Biochemist: The target is a class I SAM-dependent methyltransferase from Sphingomonadales: MDGLLGIDPDEAATRIARAKTAQLVPAPEFLVGFLSASTVAHWPAPAKIAICLVLHQVGLTEKARLLREAWHKLAPGGELYVADYGEQRSRFMRLLFRLTVQQLDGVHDTQPNADGMLPVLMREAGFGDIREIETFRTPTGTIAILRAGKSDA

The starting 93-residue minibinder is: MSEYFKRILERRAEKLKKNPDLQILFDEAMKLFESEYEEAEEALKKKGDDDDPDEAVAAFYSMANEEVMEELKKHGLFDDDENVILVVGNITI

The predicted pose of the binder on its target:
Amino acid sequence: MDGLLGIDPDEAATRIARAKTAQLVPAPEFLVGFLSASTVAHWPAPAKIAICLVLHQVGLTEKARLLREAWHKLAPGGELYVADYGEQRSRFMRLLFRLTVQQLDGVHDTQPNADGMLPVLMREAGFGDIREIETFRTPTGTIAILRAGKSDA
Amino acid sequence: MSEYFKRILERRAEKLKKNPDLQILFDEAMKLFESEYEEAEEALKKKGDDDDPDEAVAAFYSMANEEVMEELKKHGLFDDDENVILVVGNITI
Repeated sequence: MDGLLGIDPDEAATRIARAKTAQLVPAPEFLVGFLSASTVAHWPAPAKIAICLVLHQVGLTEKARLLREAWHKLAPGGELYVADYGEQRSRFMRLLFRLTVQQLDGVHDTQPNADGMLPVLMREAGFGDIREIETFRTPTGTIAILRAGKSDA
Repeated sequence: MSEYFKRILERRAEKLKKNPDLQILFDEAMKLFESEYEEAEEALKKKGDDDDPDEAVAAFYSMANEEVMEELKKHGLFDDDENVILVVGNITI
């Protein structure tokens, strides 16, 4: 087992990812789905989990649930990365986010991200040492990369 | 896939079909961003081979996803770890 599992609910995206990585040795494994106890039951607890561009699309309860599932699956001493729209700190970036992502995905589900709630939700799921390790601006809003840890057993 | 996620995808697809002005909003956001930050021009040029309006929204997500992956690589996500699980939301229409 080579240590990379990709999970994406989009079947077409997983097909493309498999094709792009087919020559890697070892090749990553890809599953169509999302993070749950059943979809990853056969995998050992990972040292790292990354959740990318998922949380802004779902409501607050589902954001919390996904983060709690990640906490449960992660090995003790492991790390979580969350890469998603984060706190929109400038008026200009908030405008861009409103014009694009909030029109497509709605204000209700996306506003908690824009308000900076992801670190709060990560702590509530059980993670510690939560840090914003990178931000970058895009035409649709500011994306943040957050890193957090699961304590040793 | 959870029934919750299926409903999200259906709502998104419905919005794209019923709101042809979404591409206009995304294009306007791109123009505002370019006028403020010159870096956007190069990203737009790399994206710009699609003529399909629905593909423009998908292309925006592809560009953001590529930047996310590049930053995660810089921070060592893929370097020395035995097991990594990557959960990605590539939602396409």

How does it sit?

Structural biologist: Three helices lie against the target, and the binder's strand, residues 83 to 89, pairs with two target strands, around Leu5 and Ala50. All structures and effects on binding here are computed estimates, not measurements.

Biochemist: Would A29V, F33T and V68I hurt the binder's grip?

Structural biologist: Yes, predicted binding is far weaker, with no reliable pose. In the parent sequence, Phe33 rests on target Leu96 and Pro139, and Val68 on target Cys52 and Ala83. Losing a ring or crowding a snug site could be responsible.

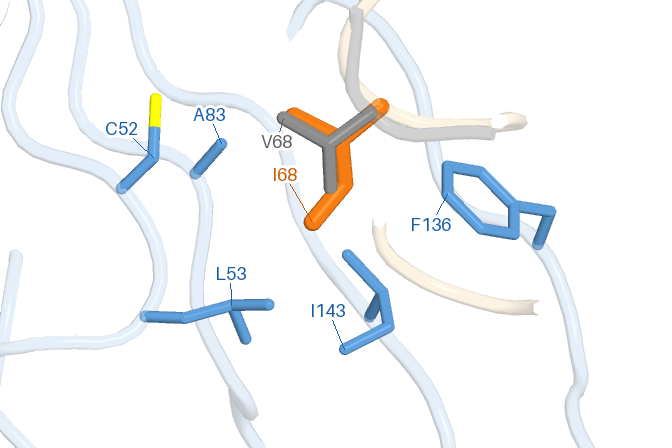
V68I near target Cys52, Leu53 and Ala83, with the old side chain gray, the new one orange and target residues blue. Dashes in these pictures mark polar contacts in a single prediction; a bond that most other predictions lack is treated as absent in the text.

Biochemist: Is the candidate with R12L, V57I and E71R tighter or looser?

Structural biologist: Tighter, as modelled, so it becomes the parent sequence. Arg71 turns a like-charge encounter with target Glu134 into a salt bridge, and the longer Ile57 packs against target Thr100 and Leu104. Leu12 gives up polar bonds to target Gln57 and Asp105 but meets Leu99. Any of these may contribute.

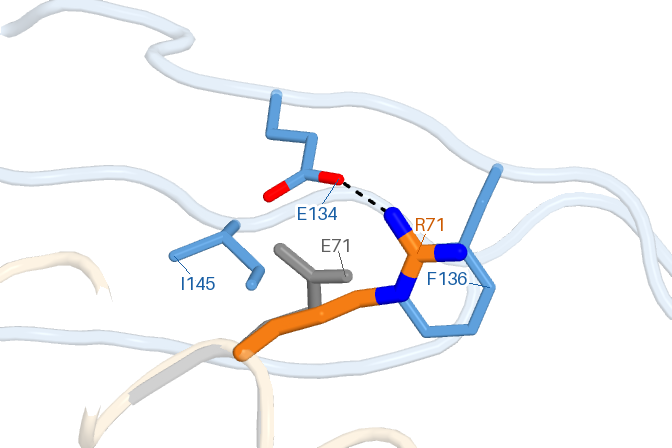
E71R beside target Glu134, Phe136 and Ile145.

Biochemist: With L25V, L86V and V87Y, does it hold on differently?

Structural biologist: Not really; predicted binding is similar, and the parent sequence stays. Val25 keeps leucine's contacts with target Phe92, Leu95 and Leu96. Tyr87 reaches new neighbors, including target Phe34, while both strand replacements preserve the backbone pairing, which may explain the tolerance.

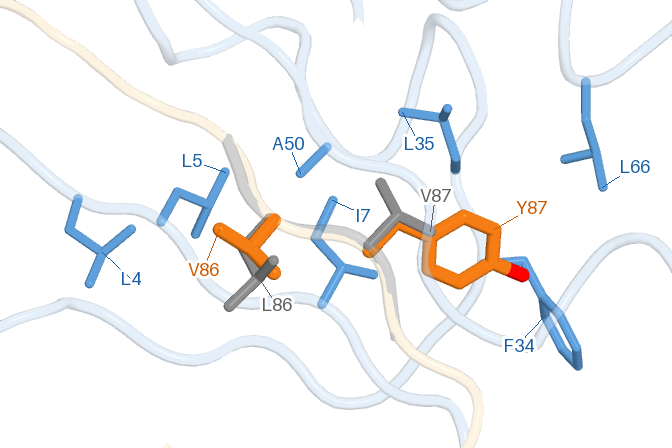
V87Y and L86V among target Leu5, Ile7, Phe34 and Ala50.

Biochemist: Good or bad for binding: F60I, D81N and G89F?

Structural biologist: Good, by prediction, and all three carry forward. Asn81 removes a negative charge near target Asp2, plausibly easing repulsion. Phe89 trades glycine's backbone bond to target Cys52 for packing on Pro9. Ile60 keeps the old ring's contacts with target Pro139 and Thr140.

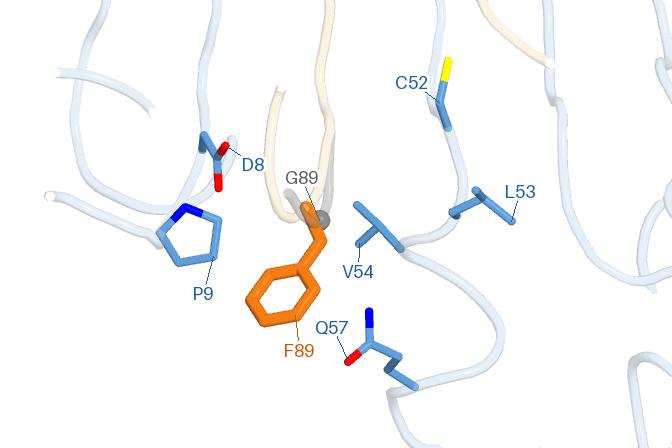
G89F near target Pro9, Cys52 and Gln57.

Biochemist: Do L9G, E36D and F78Y strengthen binding?

Structural biologist: No, computed binding weakens. The shorter Asp36 loses target Pro139, and Tyr78 only grazes target Leu4, where phenylalanine packs. Leu9 makes little contact, but glycine may destabilize the first helix.

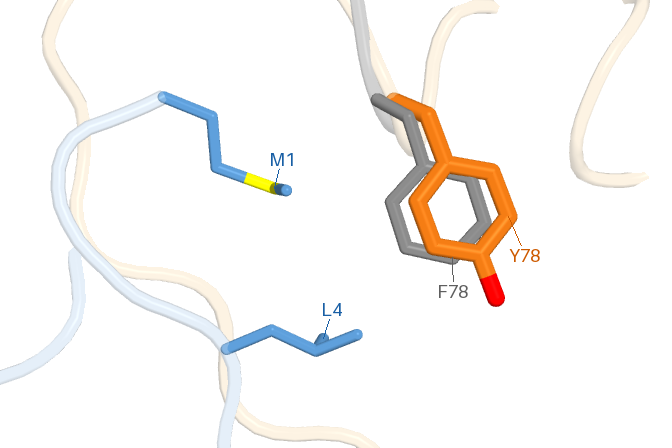
F78Y beside target Met1 and Leu4.

Biochemist: Are K15R, R71K and L72W tolerated?

Structural biologist: No, much predicted affinity is lost. Arg15 gains packing on target Gln103, and Lys71 keeps the salt bridge. Whereas Leu72 rests on target Tyr81, tryptophan also reaches Ala50, Cys52 and Ala83. It may be too bulky, since binder residues 25 and 28 lose target Phe92.

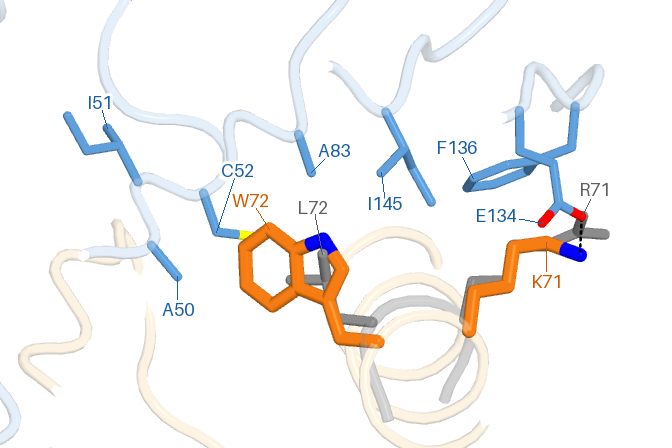
L72W and R71K near target Ala50, Cys52 and Glu134.

Biochemist: Would L12I, E28H and F33L hurt the grip?

Structural biologist: Yes, binding is expected to weaken. Ile12 loses target Gln103, and His28 loses target Phe92. Phe33 spans target Met93, Leu96 and Arg137 through Pro139, whereas leucine keeps only Arg137, suggesting that this patch suits a broad ring.

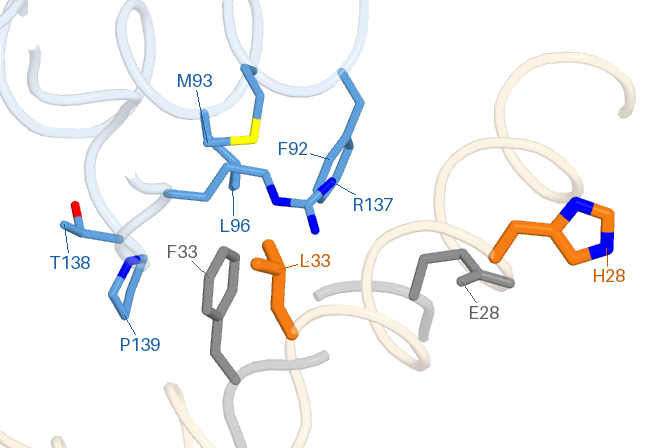
F33L and E28H near target Phe92, Leu96 and Arg137.

Biochemist: Tighter or looser with L9P, L25K and L32S?

Structural biologist: Much looser, as predicted. Both leucines on the second helix pack against target Phe92, and their polar replacements lose contact, probably because this surface is so nonpolar. Pro9 may also distort the first helix.

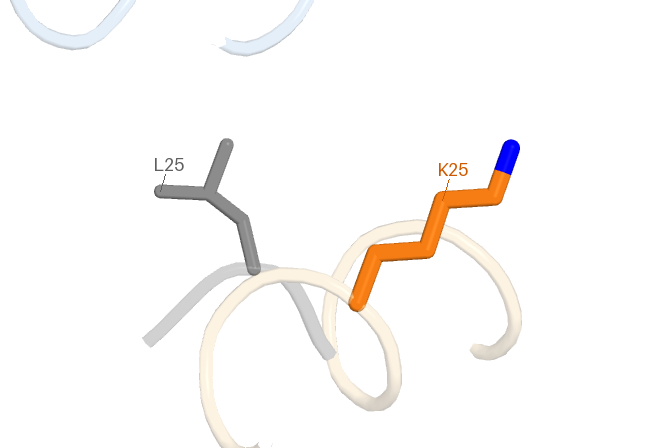
L25K, with the old binder overlaid on the new pose and no target residue near enough to draw.

Biochemist: Does swapping in K18R, Y37L and V68A change the hold?

Structural biologist: Yes, the modelled hold loosens. Binder position 18 has no lasting contact either way, and Leu37 keeps target Pro139. Val68 fits among target Cys52, Leu53, Ala83 and Ile143; alanine only skims that site and probably leaves a gap.

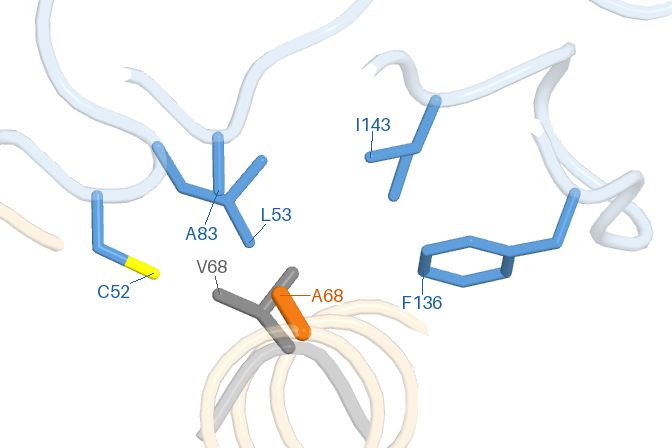
V68A among target Cys52, Leu53, Ala83 and Ile143.

Biochemist: Are L16N, A29V and R71K good or bad?

Structural biologist: Very bad for predicted binding. Asn16 loses leucine's packing on target Leu99 and Gln103. Val29 and Lys71 keep their contacts, yet each appears in an earlier, much weaker candidate, so neither can be cleared.

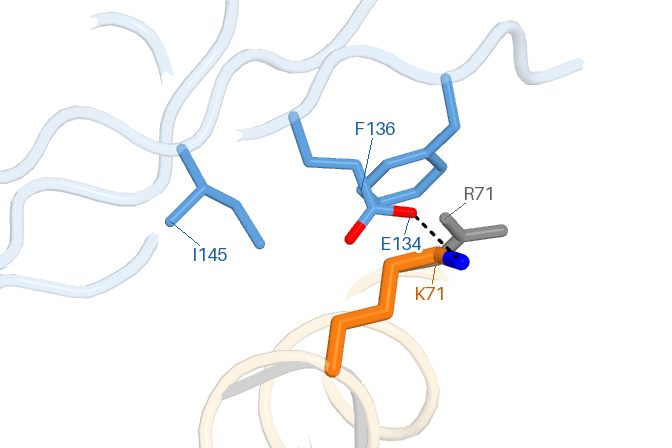
R71K beside target Glu134, Phe136 and Ile145.

Biochemist: Do F33Y, H75Y and E82M strengthen binding?

Structural biologist: No, computed binding is far weaker. Tyr33 leaves target Arg137 through Pro139, keeping Leu96 and meeting Phe92; perhaps its hydroxyl fits poorly. Met82 forfeits a salt bridge to target Lys48, while Tyr75 retains histidine's hydrogen bond to target Glu134.

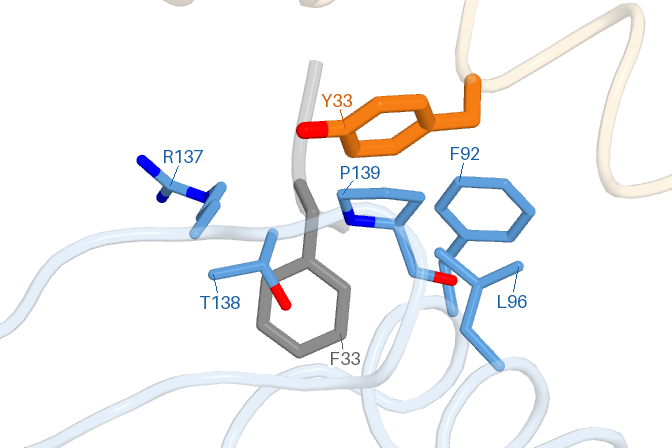
F33Y near target Phe92, Leu96 and Pro139, with the old binder overlaid on the new pose.

Biochemist: Is affinity preserved with L22N, L25R and I93V?

Structural biologist: No, predicted affinity falls. Like lysine, Arg25 abandons target Phe92, Leu95 and Leu96, which suggests charge suits that patch poorly. Val93 loses a backbone bond to target Lys20. Binder position 22 has no stable contact before or after.

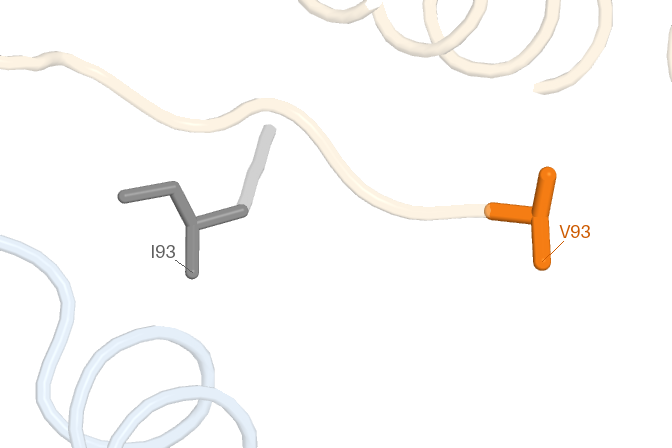
I93V, with the old binder overlaid on the new pose and no target residue near enough to draw.

Biochemist: Would L32K, I57L and V84I hurt the grip?

Structural biologist: Yes, severely, in the prediction. Lys32 loses target Phe92, and Leu57 loses target Thr100 and only brushes Leu104. Ile84 switches its backbone bonds from target Gly3 and Leu5 to Ala47 and Lys48, suggesting that the strand slips.

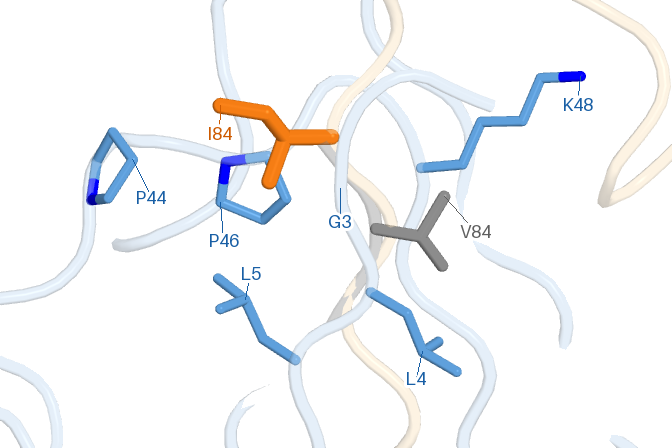
V84I near target Leu5, Pro46 and Lys48.

Biochemist: Do D54V, V68F and N81Y make it tighter or looser?

Structural biologist: Far looser, computationally, with no dependable pose from which to read contacts. In the parent sequence, Asp54 touches target Leu104 and Asn81 grazes target Asp2. Phe68 may overfill valine's site, echoing the isoleucine candidate.

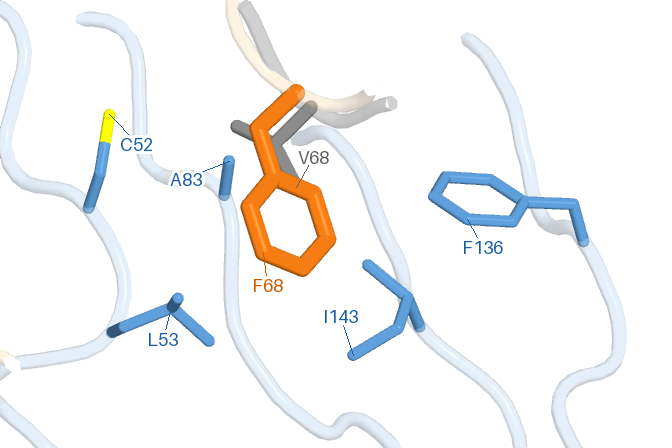
V68F among target Cys52, Leu53, Ala83 and Ile143.

Biochemist: Does the hold differ with L16I, A29D and F89G?

Structural biologist: Yes, it is predicted to loosen. Ile16 loses target Gln103, and Asp29 loses target Leu96 while placing a charge beside Phe92. Gly89 gains a backbone bond to target Ile7 but surrenders Pro9, consistent with the ring being useful.

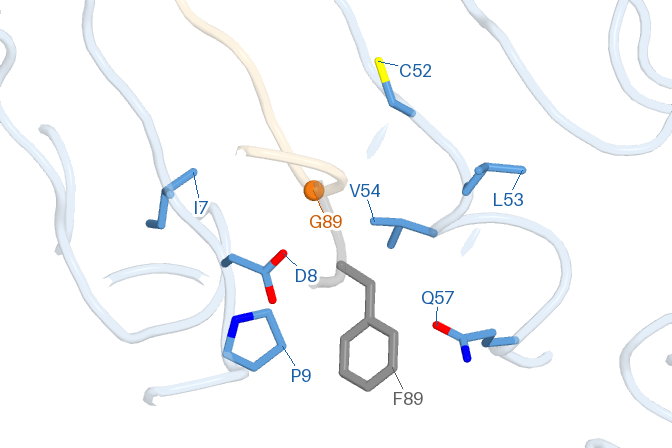
F89G near target Ile7, Pro9 and Gln57.

Biochemist: Good or bad: Y37F, N81K and V87I?

Structural biologist: Bad, as modelled, though the contacts don't explain why. Phe37 keeps target Pro139, Lys81 remains marginal near target Asp2, and Ile87 keeps the strand pairing while adding target Ile7.

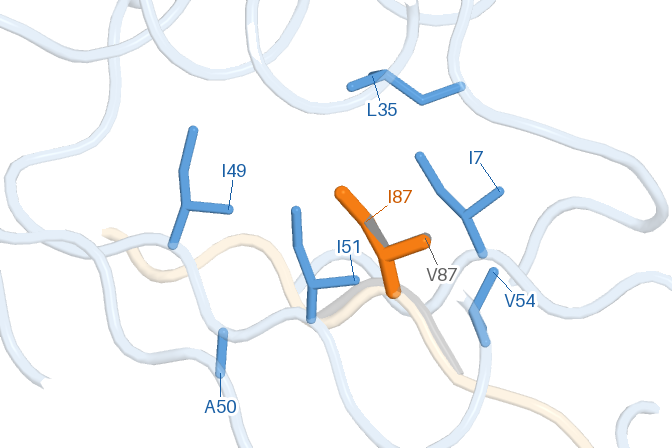
V87I among target Ile7, Leu35 and Ile51.

Biochemist: Do L16Q, L32T and L72E strengthen binding?

Structural biologist: No, predicted binding drops sharply and the pose shifts. Gln16 loses target Leu99. Thr32 still touches target Phe92, and Glu72 meets target Tyr81 and Ile145, but polar groups probably pay to shed water against these largely nonpolar surfaces.

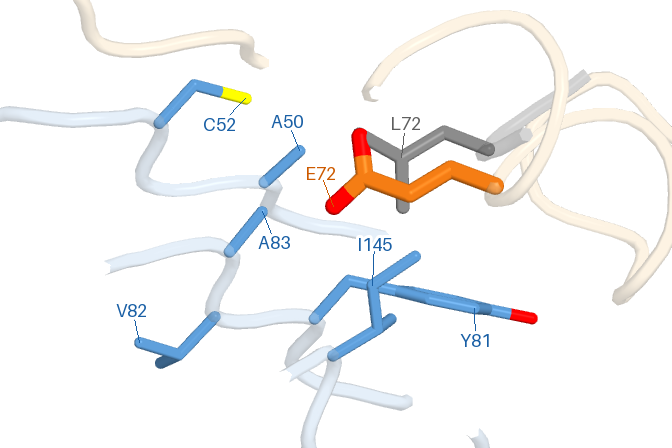
L72E near target Tyr81, Ala83 and Ile145.

Biochemist: Are I24Q, Y61K and L72M tolerated?

Structural biologist: Yes, predicted affinity even improves, making this the parent sequence. Lys61 gives up tyrosine's packing on target Tyr85, keeps the hydrogen bond to His56 and adds a salt bridge to Asp105. Flexible, uncharged Met72 keeps target Tyr81 and adds Ile145. Binder position 24 stays clear of the target.

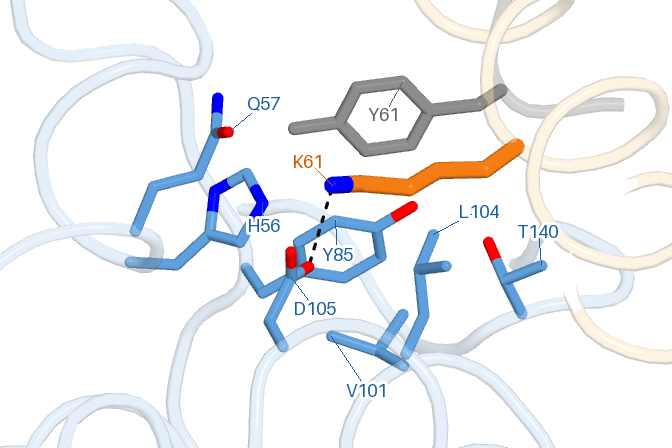
Y61K near target His56, Tyr85 and Asp105.

Biochemist: Which design is best overall?

Structural biologist: That last candidate, predicted to bind far better than the start, with a confidently modelled interface. It carries R12L, I24Q, V57I, F60I, Y61K, E71R, L72M, D81N and G89F.

Its sequence is: MSEYFKRILERLAEKLKKNPDLQQLFDEAMKLFESEYEEAEEALKKKGDDDDPDEAIAAIKSMANEEVMERMKKHGLFDDNENVILVVFNITI

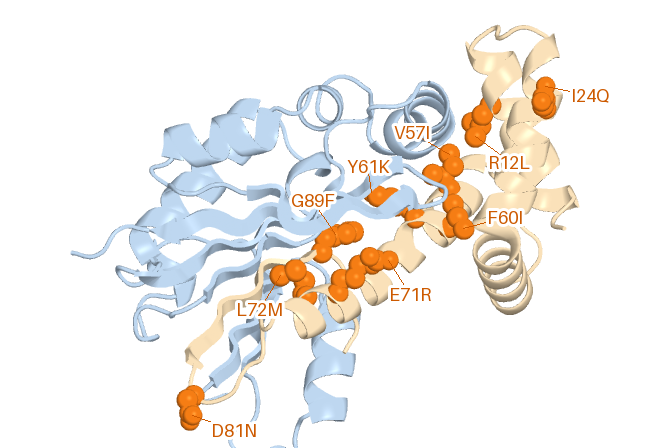
The final complex, with the target pale blue, the binder pale orange and side chains that differ from the start as orange spheres.

Biochemist: What does this target want from a binder?

Structural biologist: Replacements come in groups, so individual preferences are inferences. The predictions favor a binder strand paired between target strands, with Val84 in register and Phe89 on target Pro9. They favor nonpolar binder residues at 12, 16, 25 and 32, plus Ala29, along the target helix from Phe92 to Gln103. Binder Phe33 suits target Arg137 through Pro139, and Ile57 suits target Thr100 and Leu104.

On the binder's third helix, they favor valine at 68, methionine at 72, and Lys61 and Arg71 facing target Asp105 and Glu134. They disfavor resizing Val68, replacing Phe33, putting tryptophan or glutamate at 72, bringing polar groups onto the Phe92 patch, and setting acidic side chains beside the target's own.